The target is an SprT-like domain-containing protein from Candidatus Berkelbacteria.

Target sequence: MRNQEWLENRFEYIYRKYFADLEAPNQIEIKWGRRSRRQLGCIKKEQSSAGWRIADHFKSDFTTIIVINGLFKDEKIPLFIVDAVIVHELSHYAHGFNSPLPQKHRHPHKGGVIRKELKKRDLAALEKRQKQWMKKNWQKYLQNNFPISPRRYRQRRIRIIFR

Starting binder sequence: SIVDKVLDEVQKYINRMKRYEESPYTPEDIKKAESAVTRLRAGVKKGDKSEIDAAVKDLEDFLEKGPSPQSNWLKRLLEAAVKLYKSQ

The two are predicted to dock like this:
Amino acid sequence: MRNQEWLENRFEYIYRKYFADLEAPNQIEIKWGRRSRRQLGCIKKEQSSAGWRIADHFKSDFTTIIVINGLFKDEKIPLFIVDAVIVHELSHYAHGFNSPLPQKHRHPHKGGVIRKELKKRDLAALEKRQKQWMKKNWQKYLQNNFPISPRRYRQRRIRIIFR
Amino acid sequence: SIVDKVLDEVQKYINRMKRYEESPYTPEDIKKAESAVTRLRAGVKKGDKSEIDAAVKDLEDFLEKGPSPQSNWLKRLLEAAVKLYKSQ
């Protein structure tokens, strides 16, 4: 199982390798999120409630939280899937979404902003590989790792009763 | 103190880097950083400005060598904490 320390180490590796030029003026945390069938990750902000006495010494009053789908703790999910989600959320951060960095566009998903950011950083192949894997494997993974539907069990029970 | 509280977080970061196979730090980098944490705690306790300044410089250099969101944030936090300590 990929634990929190593993995720923090992976985040720092990806950051140094692909985003070393990106200044981070606030605290960025990365966390495992809920197990989700649809959402791969998200980026959000939480007010830093001045947990440190010197927090008002910084100009930012929030922490950016990058959340990765809890299903990806499973090592059967390829490493590059986790990497692809990390770089996607870091691209949002770089463009000012839930970030203290300047927002270059009012609509960060419009005009392929994320795709252009990833291409600039030589990450287009990673994005393509992630999308292809999800298309080919994600439904199969979900079917194999979730229990059989209770609806099928109810139908069997109903037939027995009416006999 | 506030400096000691920041140094607890710096030490946690150092400890994670010690276990991390792909760390940007050499064993010598780690040894110097841990020495600097010890020296800064002692310098603050004694009020030794020269010892404080030397230890802070060593920690800044360490945190700059491995740039990441955490190391950048810790460096800024350390600098702010030391500045606050000196203003009191």

Nothing here is measured: all structures and all effects on binding are computed predictions.

Trial 1 makes P67I in a binder loop, where Pro67 only grazes the target's Arg16. The mutation is predicted to help binding, and the variant becomes the running best. Ile67 packs against target Arg16 and Ala20, and binder Gly66 gains a backbone hydrogen bond to that arginine, although binder Ser68 loses its bond to target Glu12. Isoleucine probably fills space that proline cannot reach.

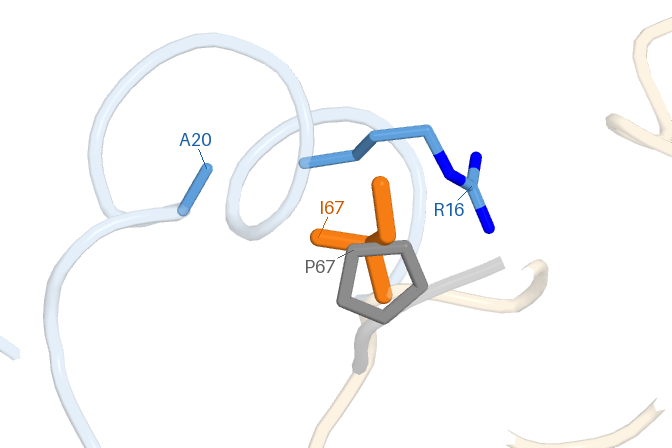
P67I beside target Arg16 and Ala20, with the old side chain gray, the new one orange and target residues blue. The close-ups each come from a single predicted structure, whose polar contacts are dashed; the description keeps to bonds found in a majority of the models.

Trial 2 makes W73H in the binder's helix 4, where Trp73 lies against target Asn26, Gln27 and Phe58. The predicted effect on affinity is beneficial, so W73H is carried forward. His73 keeps only the Gln27 contact, but binder Gln70 now hydrogen-bonds to Gln27, and binder Arg76 to the backbone of target Ala24. The smaller, more polar ring may let its neighbors settle against this loop.

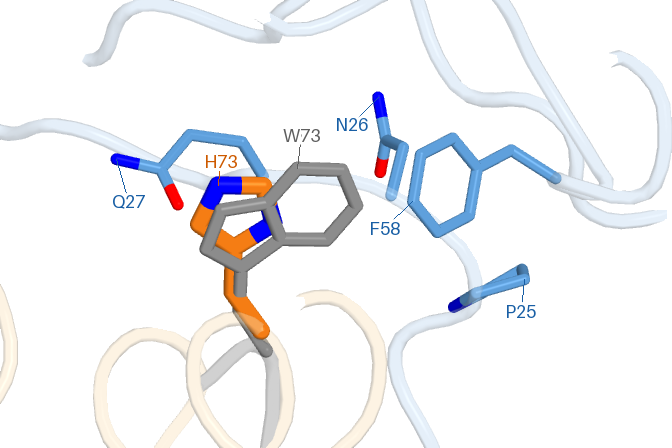
W73H with target Pro25, Asn26, Gln27 and Phe58.

Trial 3 makes L77Y, also in helix 4, replacing a leucine that rests on target Trp52 and Phe58. In predicted binding, the variant is impaired. Tyr77 touches target Trp52 and Ile54 and hydrogen-bonds to the Gly51 backbone, but it leaves Phe58, and binder Gln70 loses its bond. The new hydrogen bond apparently cannot make up for leucine's hydrophobic fit.

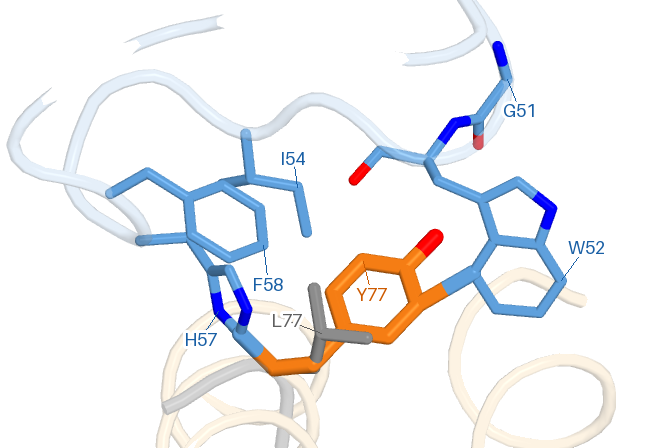
L77Y with target Gly51, Trp52, Ile54 and Phe58.

Trial 4 makes P69V at the start of helix 4, where Pro69 nestles among target Phe11, Tyr15, Ala24 and Ile28. Computationally, the variant binds far less favorably than the running best. Val69 touches the same residues, and binder Ser68 regains its hydrogen bond as Gln70 loses its own, so the contacts do not explain the size of the drop. Proline's rigid ring may be needed to shape the start of the helix.

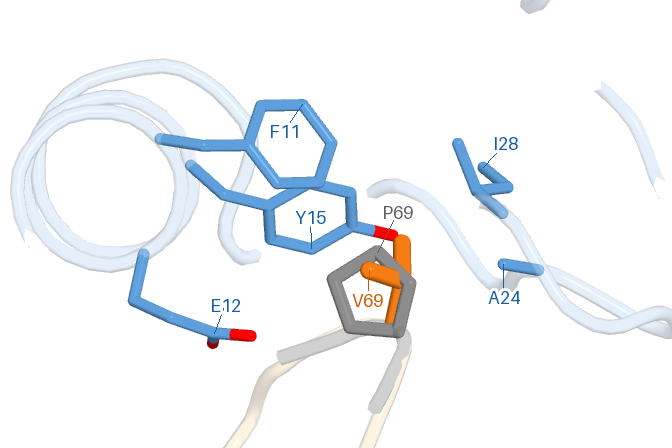
P69V among target Phe11, Tyr15, Ala24 and Ile28.

Trial 5 makes R19N in the binder's helix 1, where Arg19 forms a salt bridge with target Glu5. Predicted binding comes out weaker than for the running best. Asn19 makes no lasting contact, although binder Arg16 gains packing on target Asn9 and binder Ser68 bonds to target Glu12. A short, neutral amide presumably lacks the reach and charge that Glu5 favors.

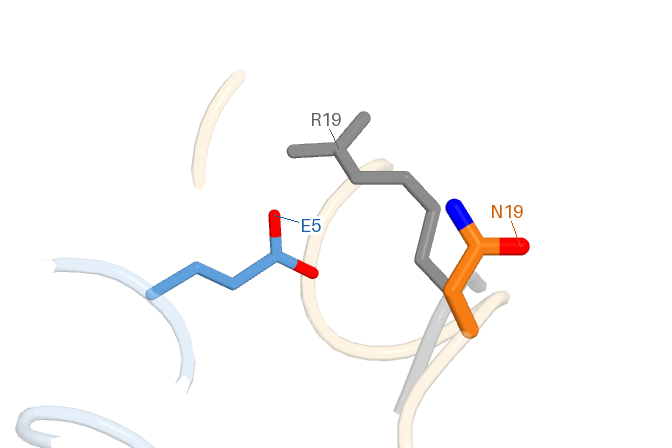
R19N opposite target Glu5.

Trial 6 makes I67L, replacing the loop isoleucine that sits against target Ala20. The variant is expected to lose affinity. Leu67 merely brushes target Tyr15 and Arg16. Since the two side chains are isomers, shape is the likely cause: branching next to the backbone seems to place isoleucine where it can pack.

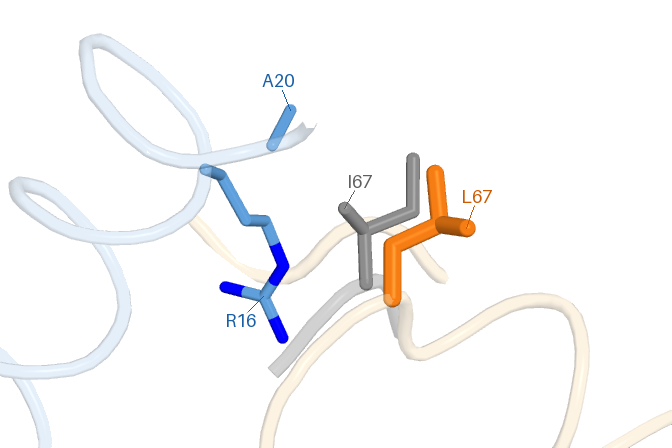
I67L near target Arg16 and Ala20.

Trial 7 makes E9G in helix 1, where Glu9 leans on target Trp52. The mutation is predicted to hurt binding. Gly9 has no stable contact, though binder Ala80 picks up one with target His57. Glycine offers the indole ring no side chain to rest on, and it may also loosen the helix.

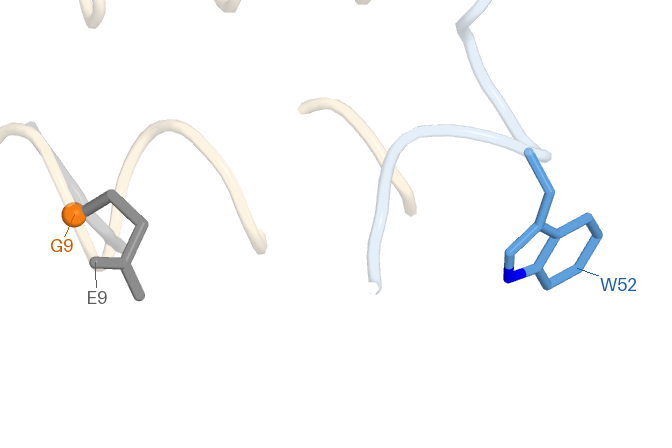
E9G beside target Trp52.

Trial 8 makes R16Y in helix 1. The binder's Arg16 packs on target Glu5 and Glu8, forms salt bridges with Glu8 and Glu12, and hydrogen-bonds to Asn9. The predicted effect on affinity is severely detrimental. The variant cannot be placed reliably on the target, so its contacts are unknown. A neutral ring probably cannot stand in for a long, flexible cation on this acidic helix face.

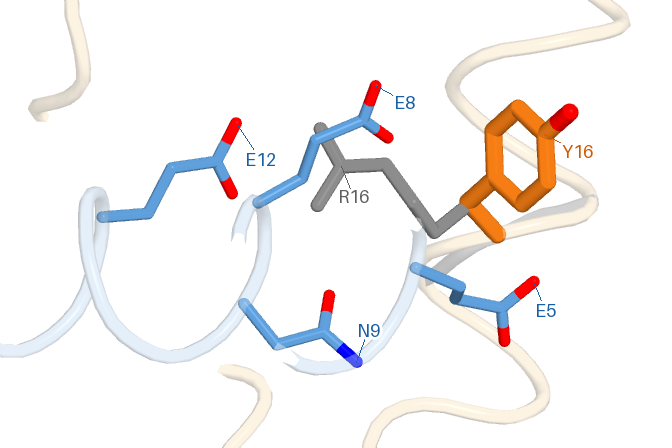
R16Y laid onto the earlier design's pose, with target Glu5, Glu8, Asn9 and Glu12.

Trial 9 makes Y13F/R76M. The binder's Tyr13, in helix 1, only skims target Glu12, while Arg76, in helix 4, packs on target Pro25 and hydrogen-bonds to the backbone of Ala24 and Asn26. In predicted binding, the variant is greatly impaired. Phe13 still skims Glu12, Met76 rests on target Phe58, and binder Gln70 loses its bond. Methionine's inability to donate side-chain hydrogen bonds is a plausible cause, but neither mutation is tried alone.

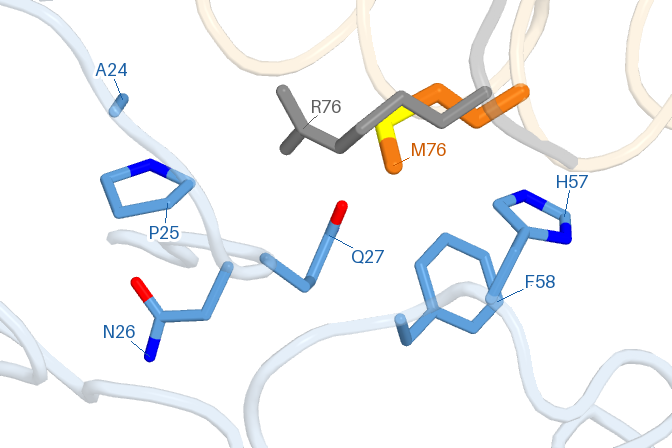
R76M with target Ala24, Pro25, Asn26 and Phe58.

Trial 10 makes R19L/Q70Y, changing the binder arginine that pairs with target Glu5 and the helix 4 glutamine that bonds to target Gln27. Computationally, this variant binds far less favorably than the running best. Leu19 holds no contact and Tyr70 hardly reaches target Glu12, though binder Arg16 adds packing on target Asn9. Losing the salt bridge probably contributes, as with R19N, but the two mutations' shares are unknown.

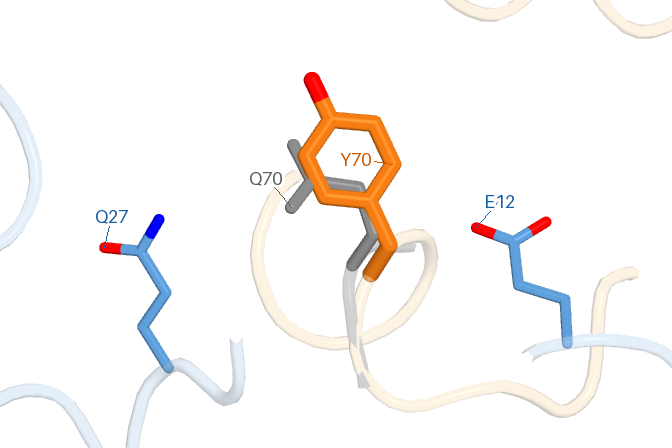
Q70Y near target Glu12 and Gln27.

Trial 11 makes M17Q/Q70K. Met17, in helix 1, lightly touches target Asn9 and Glu12, and Gln70 hydrogen-bonds to target Gln27. Predicted binding comes out stronger, making this the running best. Gln17 hydrogen-bonds to Glu12, Lys70 only brushes Glu12 and Gln27, and binder Arg16 packs on Asn9. An amide donor and an added positive charge could both suit the acidic surface, so neither earns the credit alone.

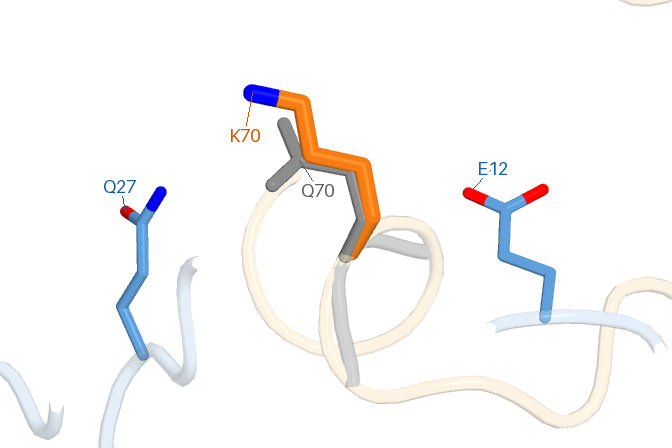
Q70K near target Glu12 and Gln27.

Trial 12 makes K5Q/R16H in helix 1, where Lys5 lies on target Trp52 and Arg16 engages target Glu5, Glu8, Asn9 and Glu12. The variant is expected to lose affinity. Gln5 drifts out of contact and His16 keeps only the hydrogen bond to Asn9, while binder Tyr20 gains packing on Glu12 and a bond to the backbone of target Tyr13. The missing salt bridges are the likelier cause, though the mutations are not separated.

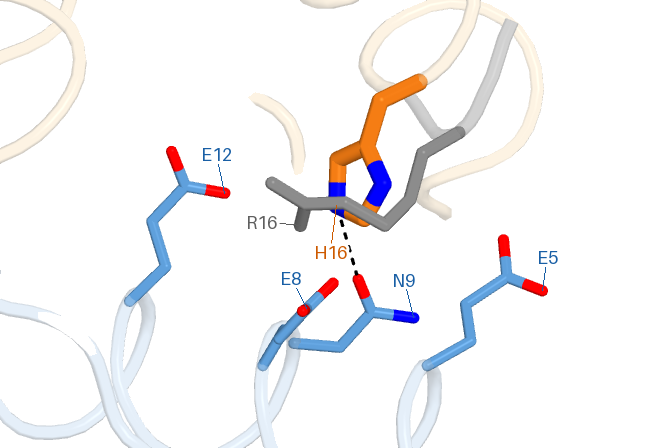
R16H with target Glu5, Glu8, Asn9 and Glu12.

Trial 13 makes Y20N in the loop after helix 1, where Tyr20 packs on target Asn9 and hydrogen-bonds to its backbone. The mutation is predicted to help binding and is carried forward. Asn20 keeps the packing without the bond, while binder Arg76 gains contact with target Phe58, and binder Leu77 with target Ile54. Local contacts do not explain the gain; removing bulk may let helix 4 seat better.

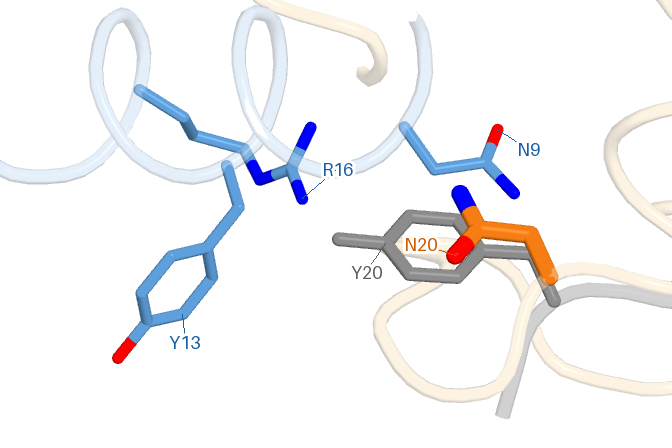
Y20N with target Asn9, Tyr13 and Arg16.

Trial 14 makes E22A in the same loop. Glu22 packs on target Tyr13, and its backbone hydrogen-bonds to target Arg16. No appreciable effect on affinity is expected, and the running best stays. Ala22 preserves both contacts, which suggests that the carboxylate adds little.

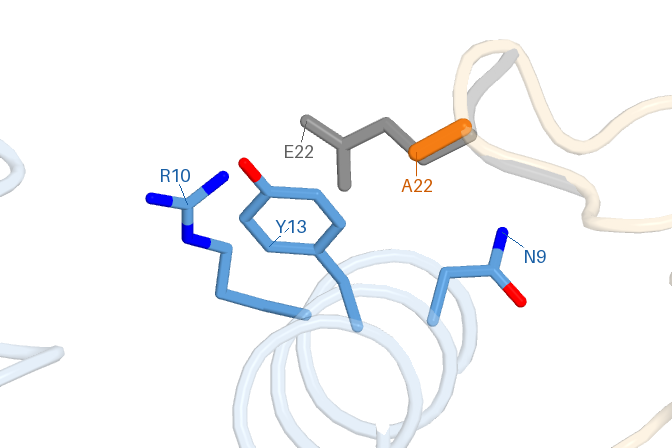
E22A with target Asn9, Arg10 and Tyr13.

Trial 15 makes R16E/P24E, replacing the binder arginine that bridges target Glu8 and Glu12 and a loop proline that rests on the target's Arg16. In predicted binding, the variant is severely impaired. No dependable bound arrangement emerges. A negative charge facing the target's glutamates is probably repelled, although P24E may add to the loss.

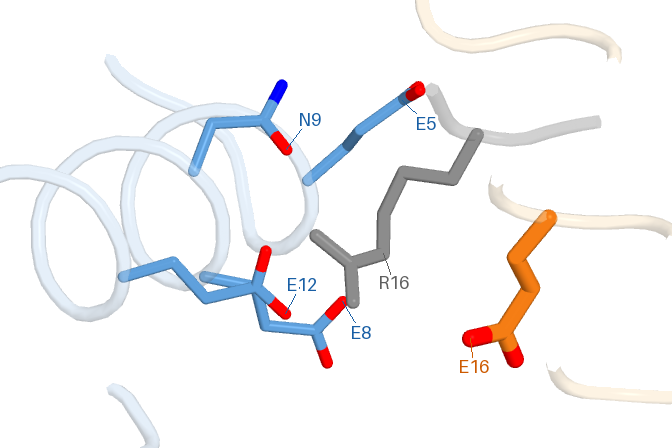
R16E with target Glu5, Glu8, Asn9 and Glu12.

Trial 16 makes K5S in helix 1, where Lys5 by now only grazes target Trp52. Computationally, the variant binds comparably to the running best, and it is not kept. Ser5 grazes the same ring, so this position seems peripheral. That fits the view that R16H drives the loss in trial 12.

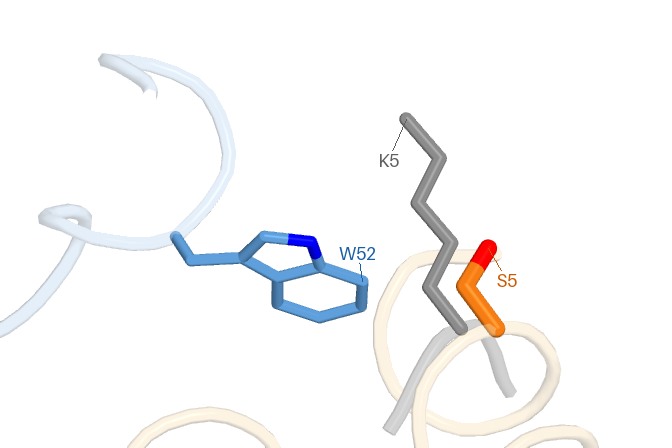
K5S beside target Trp52.

Trial 17 makes R16A/L77I. Binder Arg16 pairs with target Glu8 and Glu12, and Leu77 packs on target Ile54 and Phe58. Predicted binding comes out far weaker than for the running best. Ala16 has no persistent contact, Ile77 shifts to target Trp52, and binder His73 loses the Phe58 contact it has in the running best. Both the lost salt bridges and the altered packing may contribute.

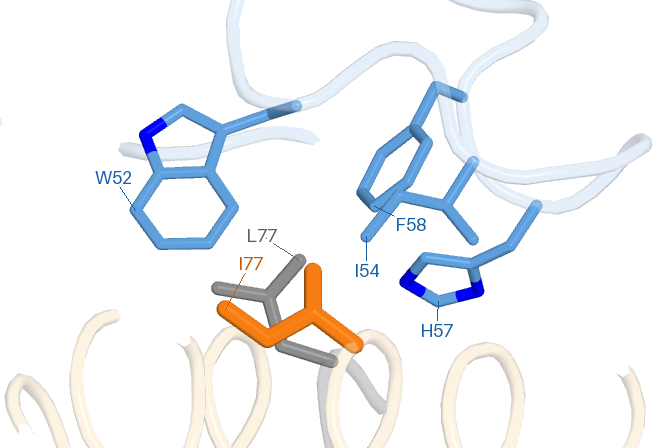
L77I with target Trp52, Ile54, His57 and Phe58.

The overall best is the design from trial 13, which carries M17Q/Y20N/P67I/Q70K/W73H and is predicted to bind far better than the starting binder.

Final binder sequence: SIVDKVLDEVQKYINRQKRNEESPYTPEDIKKAESAVTRLRAGVKKGDKSEIDAAVKDLEDFLEKGISPKSNHLKRLLEAAVKLYKSQ

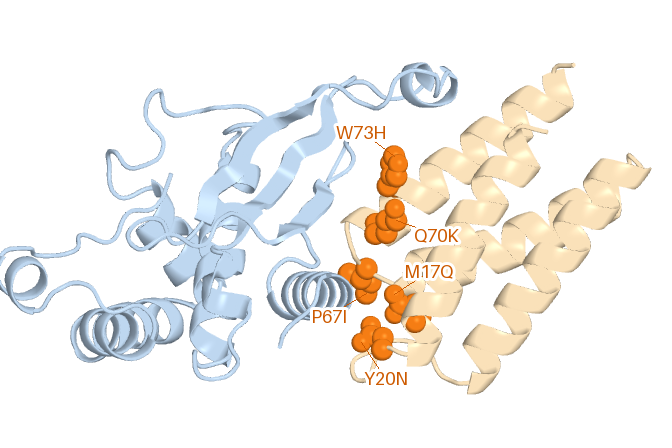
The final complex, with the target pale blue, the binder pale orange and side chains that differ from the start as orange spheres.

Against the target's acidic helix, the predictions favor long, positively charged side chains: binder Arg16 for Glu8 and Glu12, and binder Arg19 for Glu5. Every variant that replaces either arginine fares worse. Binder Gln17 and Lys70 suit the area around Glu12, with evidence only as a pair.

On the hydrophobic patches, the predictions favor particular shapes: binder Ile67 against target Arg16 and Ala20, binder Pro69 among target Phe11, Tyr15, Ala24 and Ile28, and binder Leu77 on target Ile54 and Phe58. Along the target loop from Ala24 to Gln27, they favor hydrogen-bonding groups, namely binder His73 and, less certainly, Arg76.

Binder positions 20 and 73 do better with asparagine and histidine than with their original large aromatics, while positions 5 and 22 tolerate small residues. The changes to avoid are removing or reversing the charges at 16 and 19, putting glycine at 9 or tyrosine at 77, and making seemingly mild swaps such as I67L and P69V.